# Nanobody variants against a phage glutaredoxin

The target was a phage glutaredoxin protein.

Target sequence: MNETKYLLFGSPTCMPCKNLKGILPVMNFEFEYKDVFENPELAAEHMVMSTPTMVKFVNGEKVATKVGQGEIMKFVDEEQNK

Starting nanobody, numbered sequentially along the chain: QVQLVESGGGLVQAGGSLRLSCAASGYTGNILIAGWFRQAPGKEREGVAAMVIRTGTALYADSVKGRFTISRDKGKNTVYLQMDSLKPEDTATYYCAALTPITKDSAQSHWGQGTQVTVSS

The two are predicted to dock like this:
Amino acid sequence: MNETKYLLFGSPTCMPCKNLKGILPVMNFEFEYKDVFENPELAAEHMVMSTPTMVKFVNGEKVATKVGQGEIMKFVDEEQNK
Amino acid sequence: QVQLVESGGGLVQAGGSLRLSCAASGYTGNILIAGWFRQAPGKEREGVAAMVIRTGTALYADSVKGRFTISRDKGKNTVYLQMDSLKPEDTATYYCAALTPITKDSAQSHWGQGTQVTVSS
């Protein structure tokens, strides 16, 4: 059984991050939100240097990183059509 | 505002070493996360190493673990990348990046212009 997880890194006043937090649940896309100020080690571990950044994991291994609202939306659409 | 300036790139033979430096200027506030990225021609930019500045926690891409070391100068806003046992596949433009707090609730990304590292076989 493969465990797939998505993390969305963001910050409280980042408007693209707020947009994604509002849109993704409406698309029934499951993710965990990670504030980079509260999770700096996790962000650094995955080389997150801007927000928003989405990281996909399969069985605990990072398999994709998408930066920016546009690239993240494209990625989510692709993921939901697999 | 904040400028990141990389230095230390160059041409080196395989097995050799280089030390990259990243100096922040124009702003002396705390950096949250600093890191090094690289981009080879025809490839996407990839993360190489990152450090949480407050704690000194260092994290690396698997491809460079044991060969590269990220470090910092505690007295200055300067971050280093020591690159040992260099291979031709390490050839790339190396970029310094920093995530800096603006407020308690916001941060801004800064990127350097890049420094070329070429490893000959």
């Amino acid at each position: 059984m493969n465990e797939t997880k998505y993390l969305l890194f963001g910050s409280p006043t980042c408007m693209p991050c707020k947009n994604l937090k509002g849109i993704l649940p409406v698309m029934n896309f499951e993710f965990e939100y990670k504030d980079v100020f509260e999770n700096p080690e996790l962000a650094a571990e995955h080389m997150v240097m801007s927000t928003p950044t989405m990281v996909k994991f399969v069985n605990g291994e990072k398999v994709a990183t998408k930066v920016g609202q546009g690239e993240i939306m494209k990625f989510v659409d692709e993921e939901q059509n697999k | 505002q904040v400028q990141l300036v990389e230095s230390g790139g160059g041409l080196v033979q395989a097995g050799g070493s280089l030390r990259l430096s990243c100096a922040a200027s124009g702003y002396t506030g705390n950096i949250l996360i600093a890191g090094w990225f690289r981009q080879a021609p025809g490839k996407e930019r990839e993360g190489v190493a990152a450090m949480v500045i407050r704690t000194g926690t260092a994290l690396y891409a698997d491809s460079v673990k044991g060969r590269f070391t990220i470090s910092r100068d505690k007295g200055k806003n300067t971050v280093y990348l020591q690159m040992d046992s260099l291979k031709p596949e390490d050839t790339a433009t190396y970029y310094c990046a920093a995530l800096t707090p603006i407020t308690k609730d916001s941060a801004q990304s800064h990127w350097g212009q890049g420094t070329q590292v070429t490893v000959s076989s």

All structures and binding effects described here were computed, and none was measured.

## Variant 1: L99Q

With L99Q, the modelled complex seemed far more loosely bound. In the starting design, CDR3 residue L99 lay against target V36 and M49, whereas the variant could not be placed reliably. A polar amide probably suited these hydrophobic neighbors poorly. The starting design remained the running best.

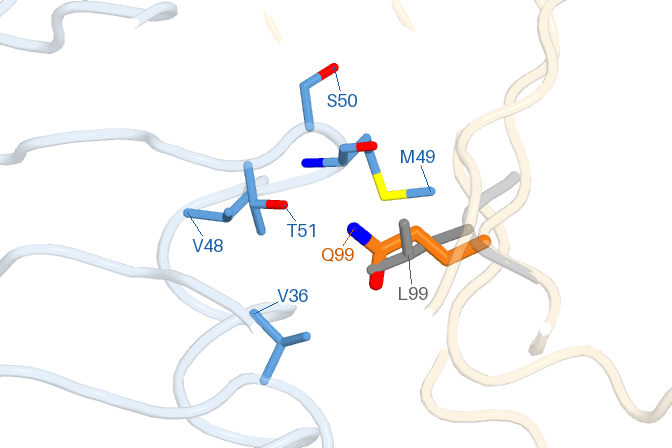
L99Q near target V36, M49 and S50, with the old side chain in gray, the new one in orange and target residues in blue. In every panel, a dashed line is a polar contact in that particular model; the text follows the consensus of the predictions, so the two can differ.

## Variant 2: D105T

With D105T introduced, the predicted affinity for the target rose. Both residues at this CDR3 position contacted target P12 and hydrogen-bonded with T13, including backbone to backbone. The unchanged contacts did not explain the gain, although a neutral side chain may be easier to bury there than a carboxylate. This variant became the running best.

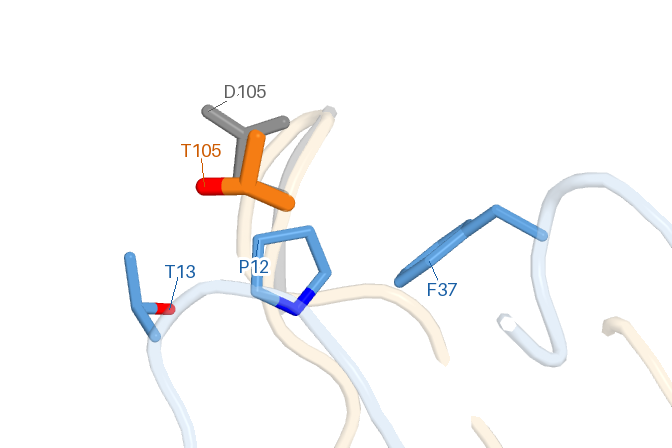
D105T with target P12, T13 and F37.

## Variant 3: I33V, A107Y

Our model estimated that I33V with A107Y greatly diminished binding. I33 in CDR1 had nestled among target P40, A43, A44 and M49, and A107 in CDR3 had met target F37. The variant had no dependable binding mode. Valine may have underfilled one site, or tyrosine crowded the other. Neither change was kept.

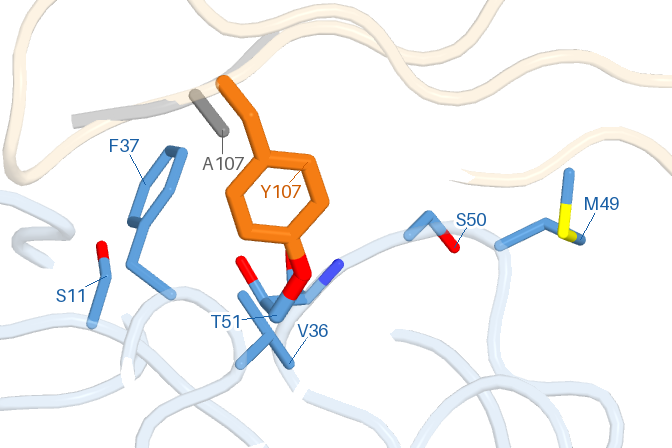
A107Y with target V36, F37, S50 and T51.

## Variant 4: T55S

The next change was T55S. Relative to the running best, predicted affinity was about the same. In CDR2, T55 had only grazed target E41, while serine formed a hydrogen bond to it. That bond may have done little more than replace one to water. The running best was retained.

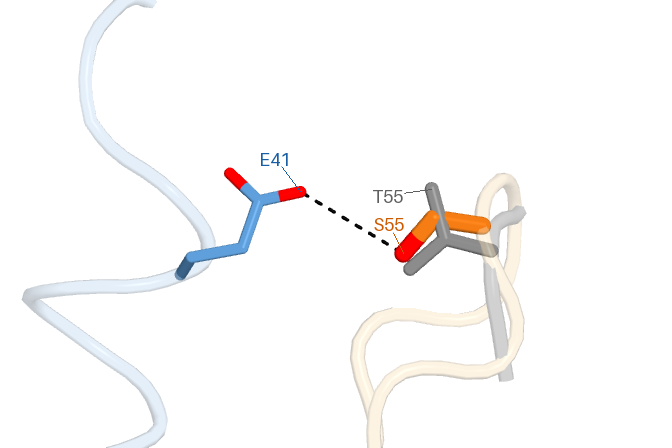
T55S beside target E41.

## Variant 5: V52I, A97V, L99D, T105L

Taken together, V52I, A97V, L99D and T105L appeared to disfavor binding strongly in the model. Binder V52 had contacted target P40 and E41, A97 had met M49, L99 had met V36, and T105 had engaged P12 and T13. No reliable arrangement emerged, and the changes were discarded. Given variant 1, a charge at hydrophobic position 99 was a plausible cause, though it was not isolated.

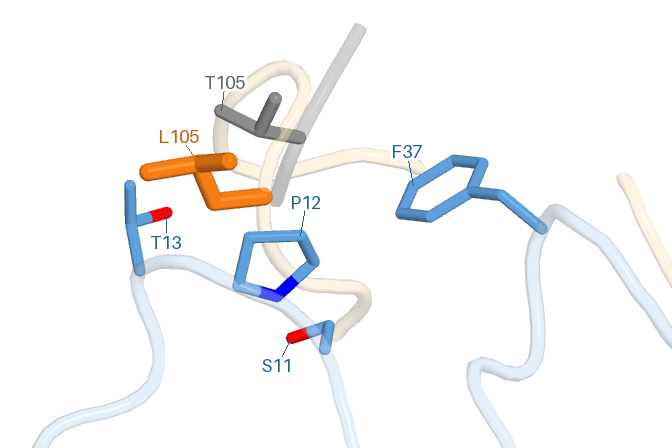
T105L near target P12 and T13, with the variant superimposed on the earlier design's pose.

## Variant 6: T55S, G56D, T100V, K104S

After T55S, G56D, T100V and K104S, computed affinity improved. Before and after, binder positions 56 (CDR2) and 100 (CDR3) made no persistent target contact, while 55 and 104 only brushed target E41 and F37, respectively. Binder T105, however, gained packing against target T13, suggesting an indirect effect on loop shape. T55S alone had been neutral, and no single change could be credited. All four entered the running best.

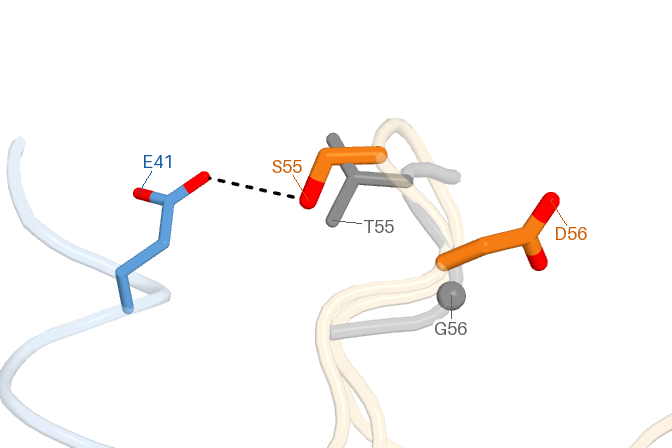
T55S and G56D with target E41.

## Variant 7: L32M

With L32M, the predicted complex seemed more loosely bound. L32 in CDR1 had lain against target V36, F37 and P40, and methionine kept V36 and F37 but lost P40. Branched leucine probably fitted this surface better than a flexible, linear side chain. L32 was retained.

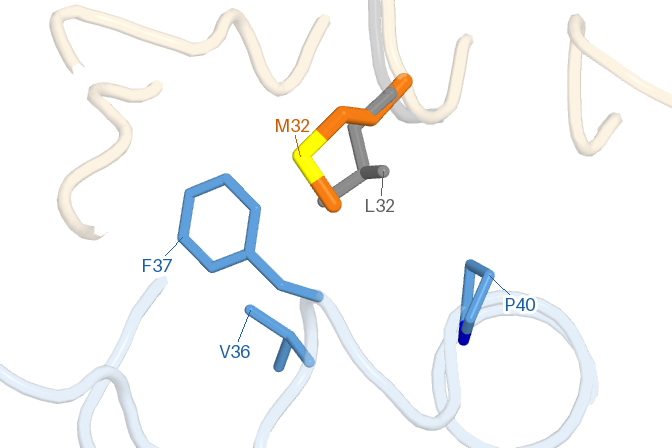
L32M with target V36, F37 and P40.

## Variant 8: T103S

With T103S introduced, predicted affinity held roughly steady. Either residue at this CDR3 position made only glancing contact with target T13 and F37, so the threonine methyl apparently contributed little. The change was not adopted.

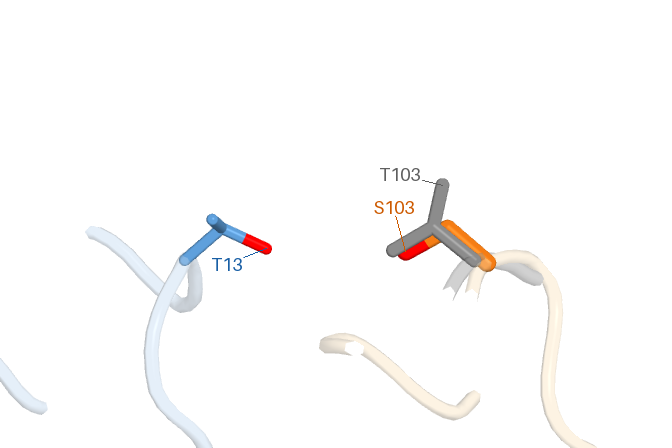
T103S beside target T13.

## Variant 9: A98V

Our model estimated that A98V diminished binding. Alanine and valine both merely skimmed target M49, but elsewhere in CDR3, T105 lost a hydrogen bond and its packing with target T13. The bulkier, β-branched residue may have shifted the loop without adding useful contact. A98 was retained.

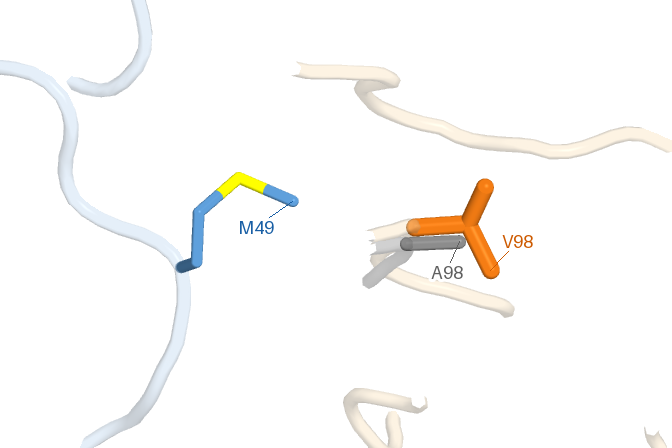
A98V beside target M49.

## Variant 10: L99V

This variant carried L99V. Relative to the running best, predicted affinity was sharply lowered. Leucine had spanned target V36 and M49, whereas valine reached only M49. Binder L32 also lost target V36, I33 lost A44, and T105 lost its backbone-to-backbone hydrogen bond with T13. Together with variant 1, this suggested that position 99 needed both hydrophobicity and reach to seat the surrounding loops. Leucine was kept.

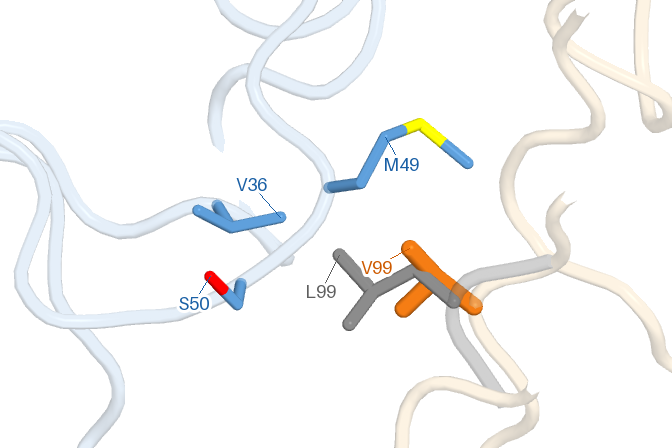
L99V with target V36, M49 and S50.

## Variant 11: S55R

Taken on its own, S55R appeared to disfavor binding in the model. Arginine replaced a marginal contact with target E41 with a salt bridge, so the contacts did not account for the loss. The cost of desolvating and ordering a long side chain, next to binder R54, may have outweighed the new pairing. S55 stayed.

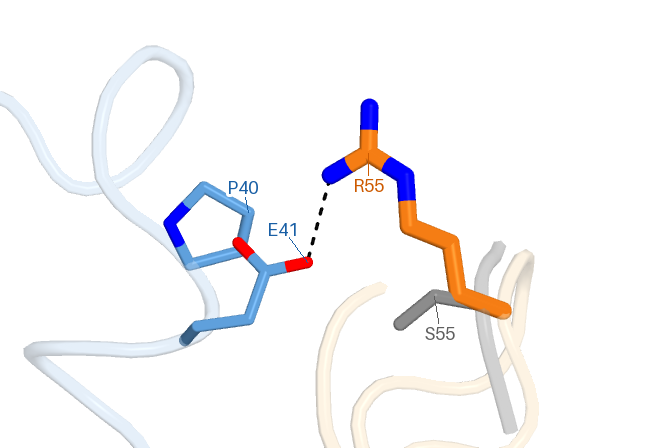
S55R with target P40 and E41.

## Variant 12: L32I, R54N, A97L, T103S

After L32I, R54N, A97L and T103S, computed affinity was greatly reduced. Binder L32 had contacted target V36, F37 and P40, R54 in CDR2 had rested on P40 and formed a salt bridge with E41, and A97 had met M49. The model found no credible placement for the variant. T103S had been tolerated alone, so altered shape at 32, lost contacts at 54 or crowding at 97 were likelier causes. The set was dropped.

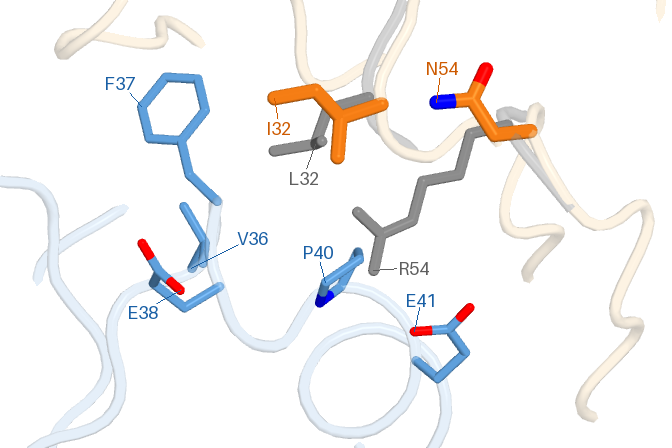
L32I and R54N with target V36, F37, P40 and E41.

## Variant 13: R54K

With R54K, the modelled complex seemed about as tightly bound. Lysine preserved the positive charge but held neither of arginine's interactions with target P40 and E41. Those contacts therefore appeared dispensable, at least with a basic residue in place. The running best kept R54.

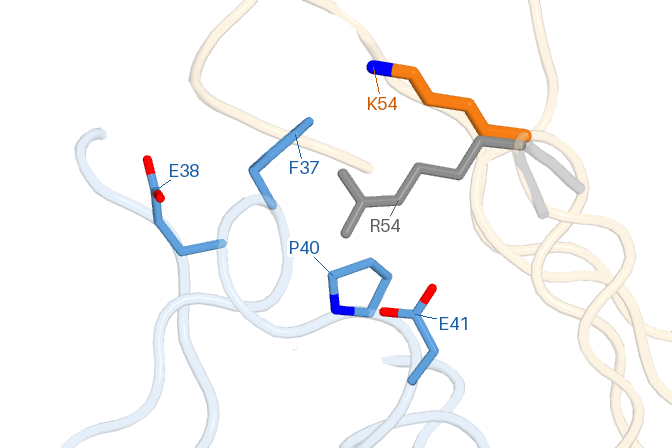
R54K with target F37, P40 and E41.

## Variant 14: P101A, A107V

With P101A and A107V introduced, predicted affinity rose. Both CDR3 positions stayed against target F37, and V107 also reached T51, although binder L32 lost target V36 and P40. Valine may have filled space that alanine left open, or removing proline may have let the loop settle, but the effects were not separated. The pair was carried into the running best.

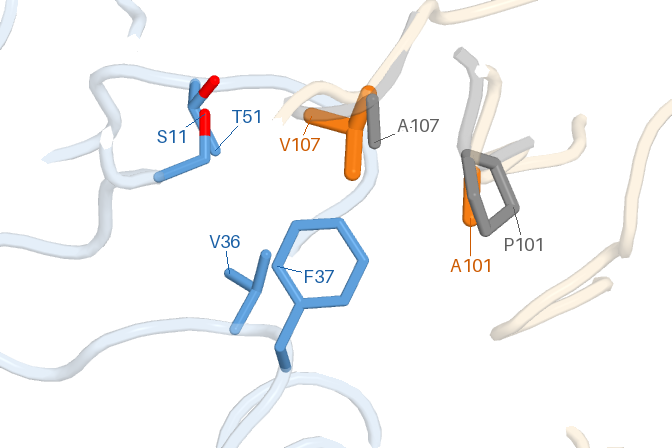
A107V and P101A with target V36, F37 and T51.

## Variant 15: A101G, V107I

Our model estimated that A101G with V107I diminished binding. Glycine at 101 kept only a faint contact with target F37. Isoleucine at 107 added target S11 and V36 to F37 and T51, while binder T105 lost its packing against T13. The missing methyl, greater loop flexibility or crowding by isoleucine could each have offset the wider contact. Neither change was kept.

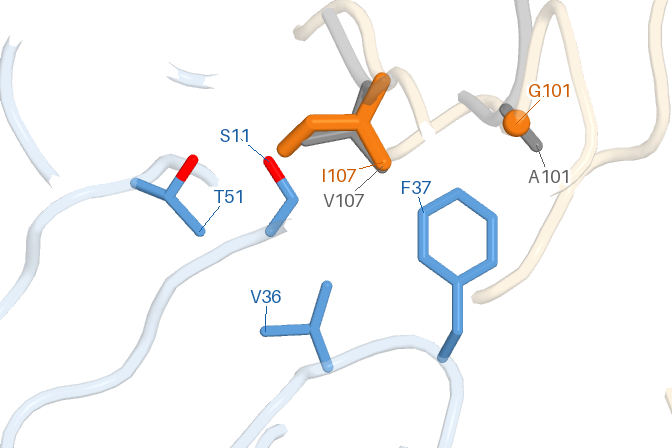
V107I and A101G with target S11, V36, F37 and T51.

## Variant 16: R54V, A97Q, V107Y, S109L

This variant combined R54V, A97Q, V107Y and S109L. Relative to the running best, predicted affinity was much lower, and no trustworthy complex was obtained. Binder R54 had engaged target P40 and E41, A97 had met M49, and V107 had met F37 and T51. S109 in CDR3 had touched target S50 and hydrogen-bonded to the M49 backbone. Leucine lacks serine's hydroxyl, and three enlarged CDR3 side chains may have overfilled the interface. All four changes were discarded.

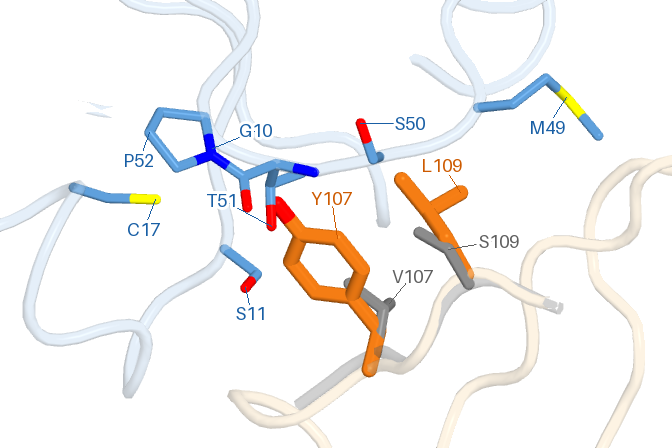
V107Y and S109L near target S11, M49, S50 and T51, with the variant superimposed on the earlier design's pose.

## Final design and target preferences

Variant 14 was the best overall, carrying T55S, G56D, T100V, P101A, K104S, D105T and A107V. It was predicted to bind far better than the starting design, with a confidently modelled interface.

Final sequence: QVQLVESGGGLVQAGGSLRLSCAASGYTGNILIAGWFRQAPGKEREGVAAMVIRSDTALYADSVKGRFTISRDKGKNTVYLQMDSLKPEDTATYYCAALVAITSTSVQSHWGQGTQVTVSS

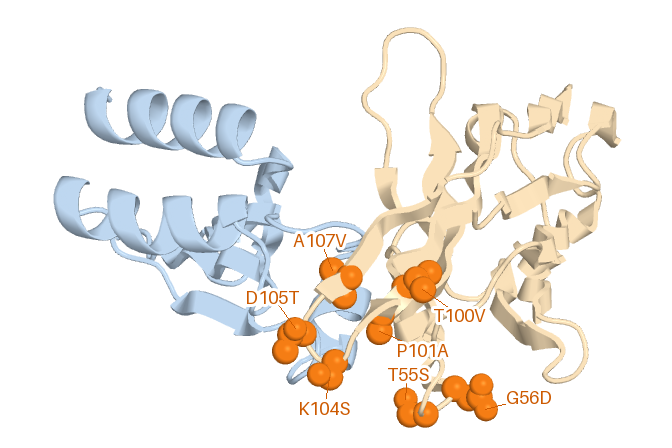
The final complex, with the target in pale blue, the binder in pale orange and side chains that differ from the start as orange spheres.

The predictions favored closely fitted hydrophobic side chains around target V36, F37 and M49. The clearest requirement was binder L99, since both glutamine and the shorter valine were heavily penalized. Target F37 was covered by binder L32, A101 and V107, and target M49 also by I33, A97 and framework F37. Binder A50, V52 and L59 lay along the target helix from P40 to E45, although they were not tested individually.

At the loop contacts, the predictions favored threonine over aspartate at binder position 105, with its backbone paired to target T13, and the final design retained S109 bonded to the target M49 backbone. Extra polar bonds from position 55 to target E41 brought no predicted benefit. Changes to avoid included methionine at binder position 32, valine at 98, arginine at 55 and polar or shorter residues at 99. Larger residues at 97 and tyrosine at 107 were also suspect, but appeared only alongside other changes.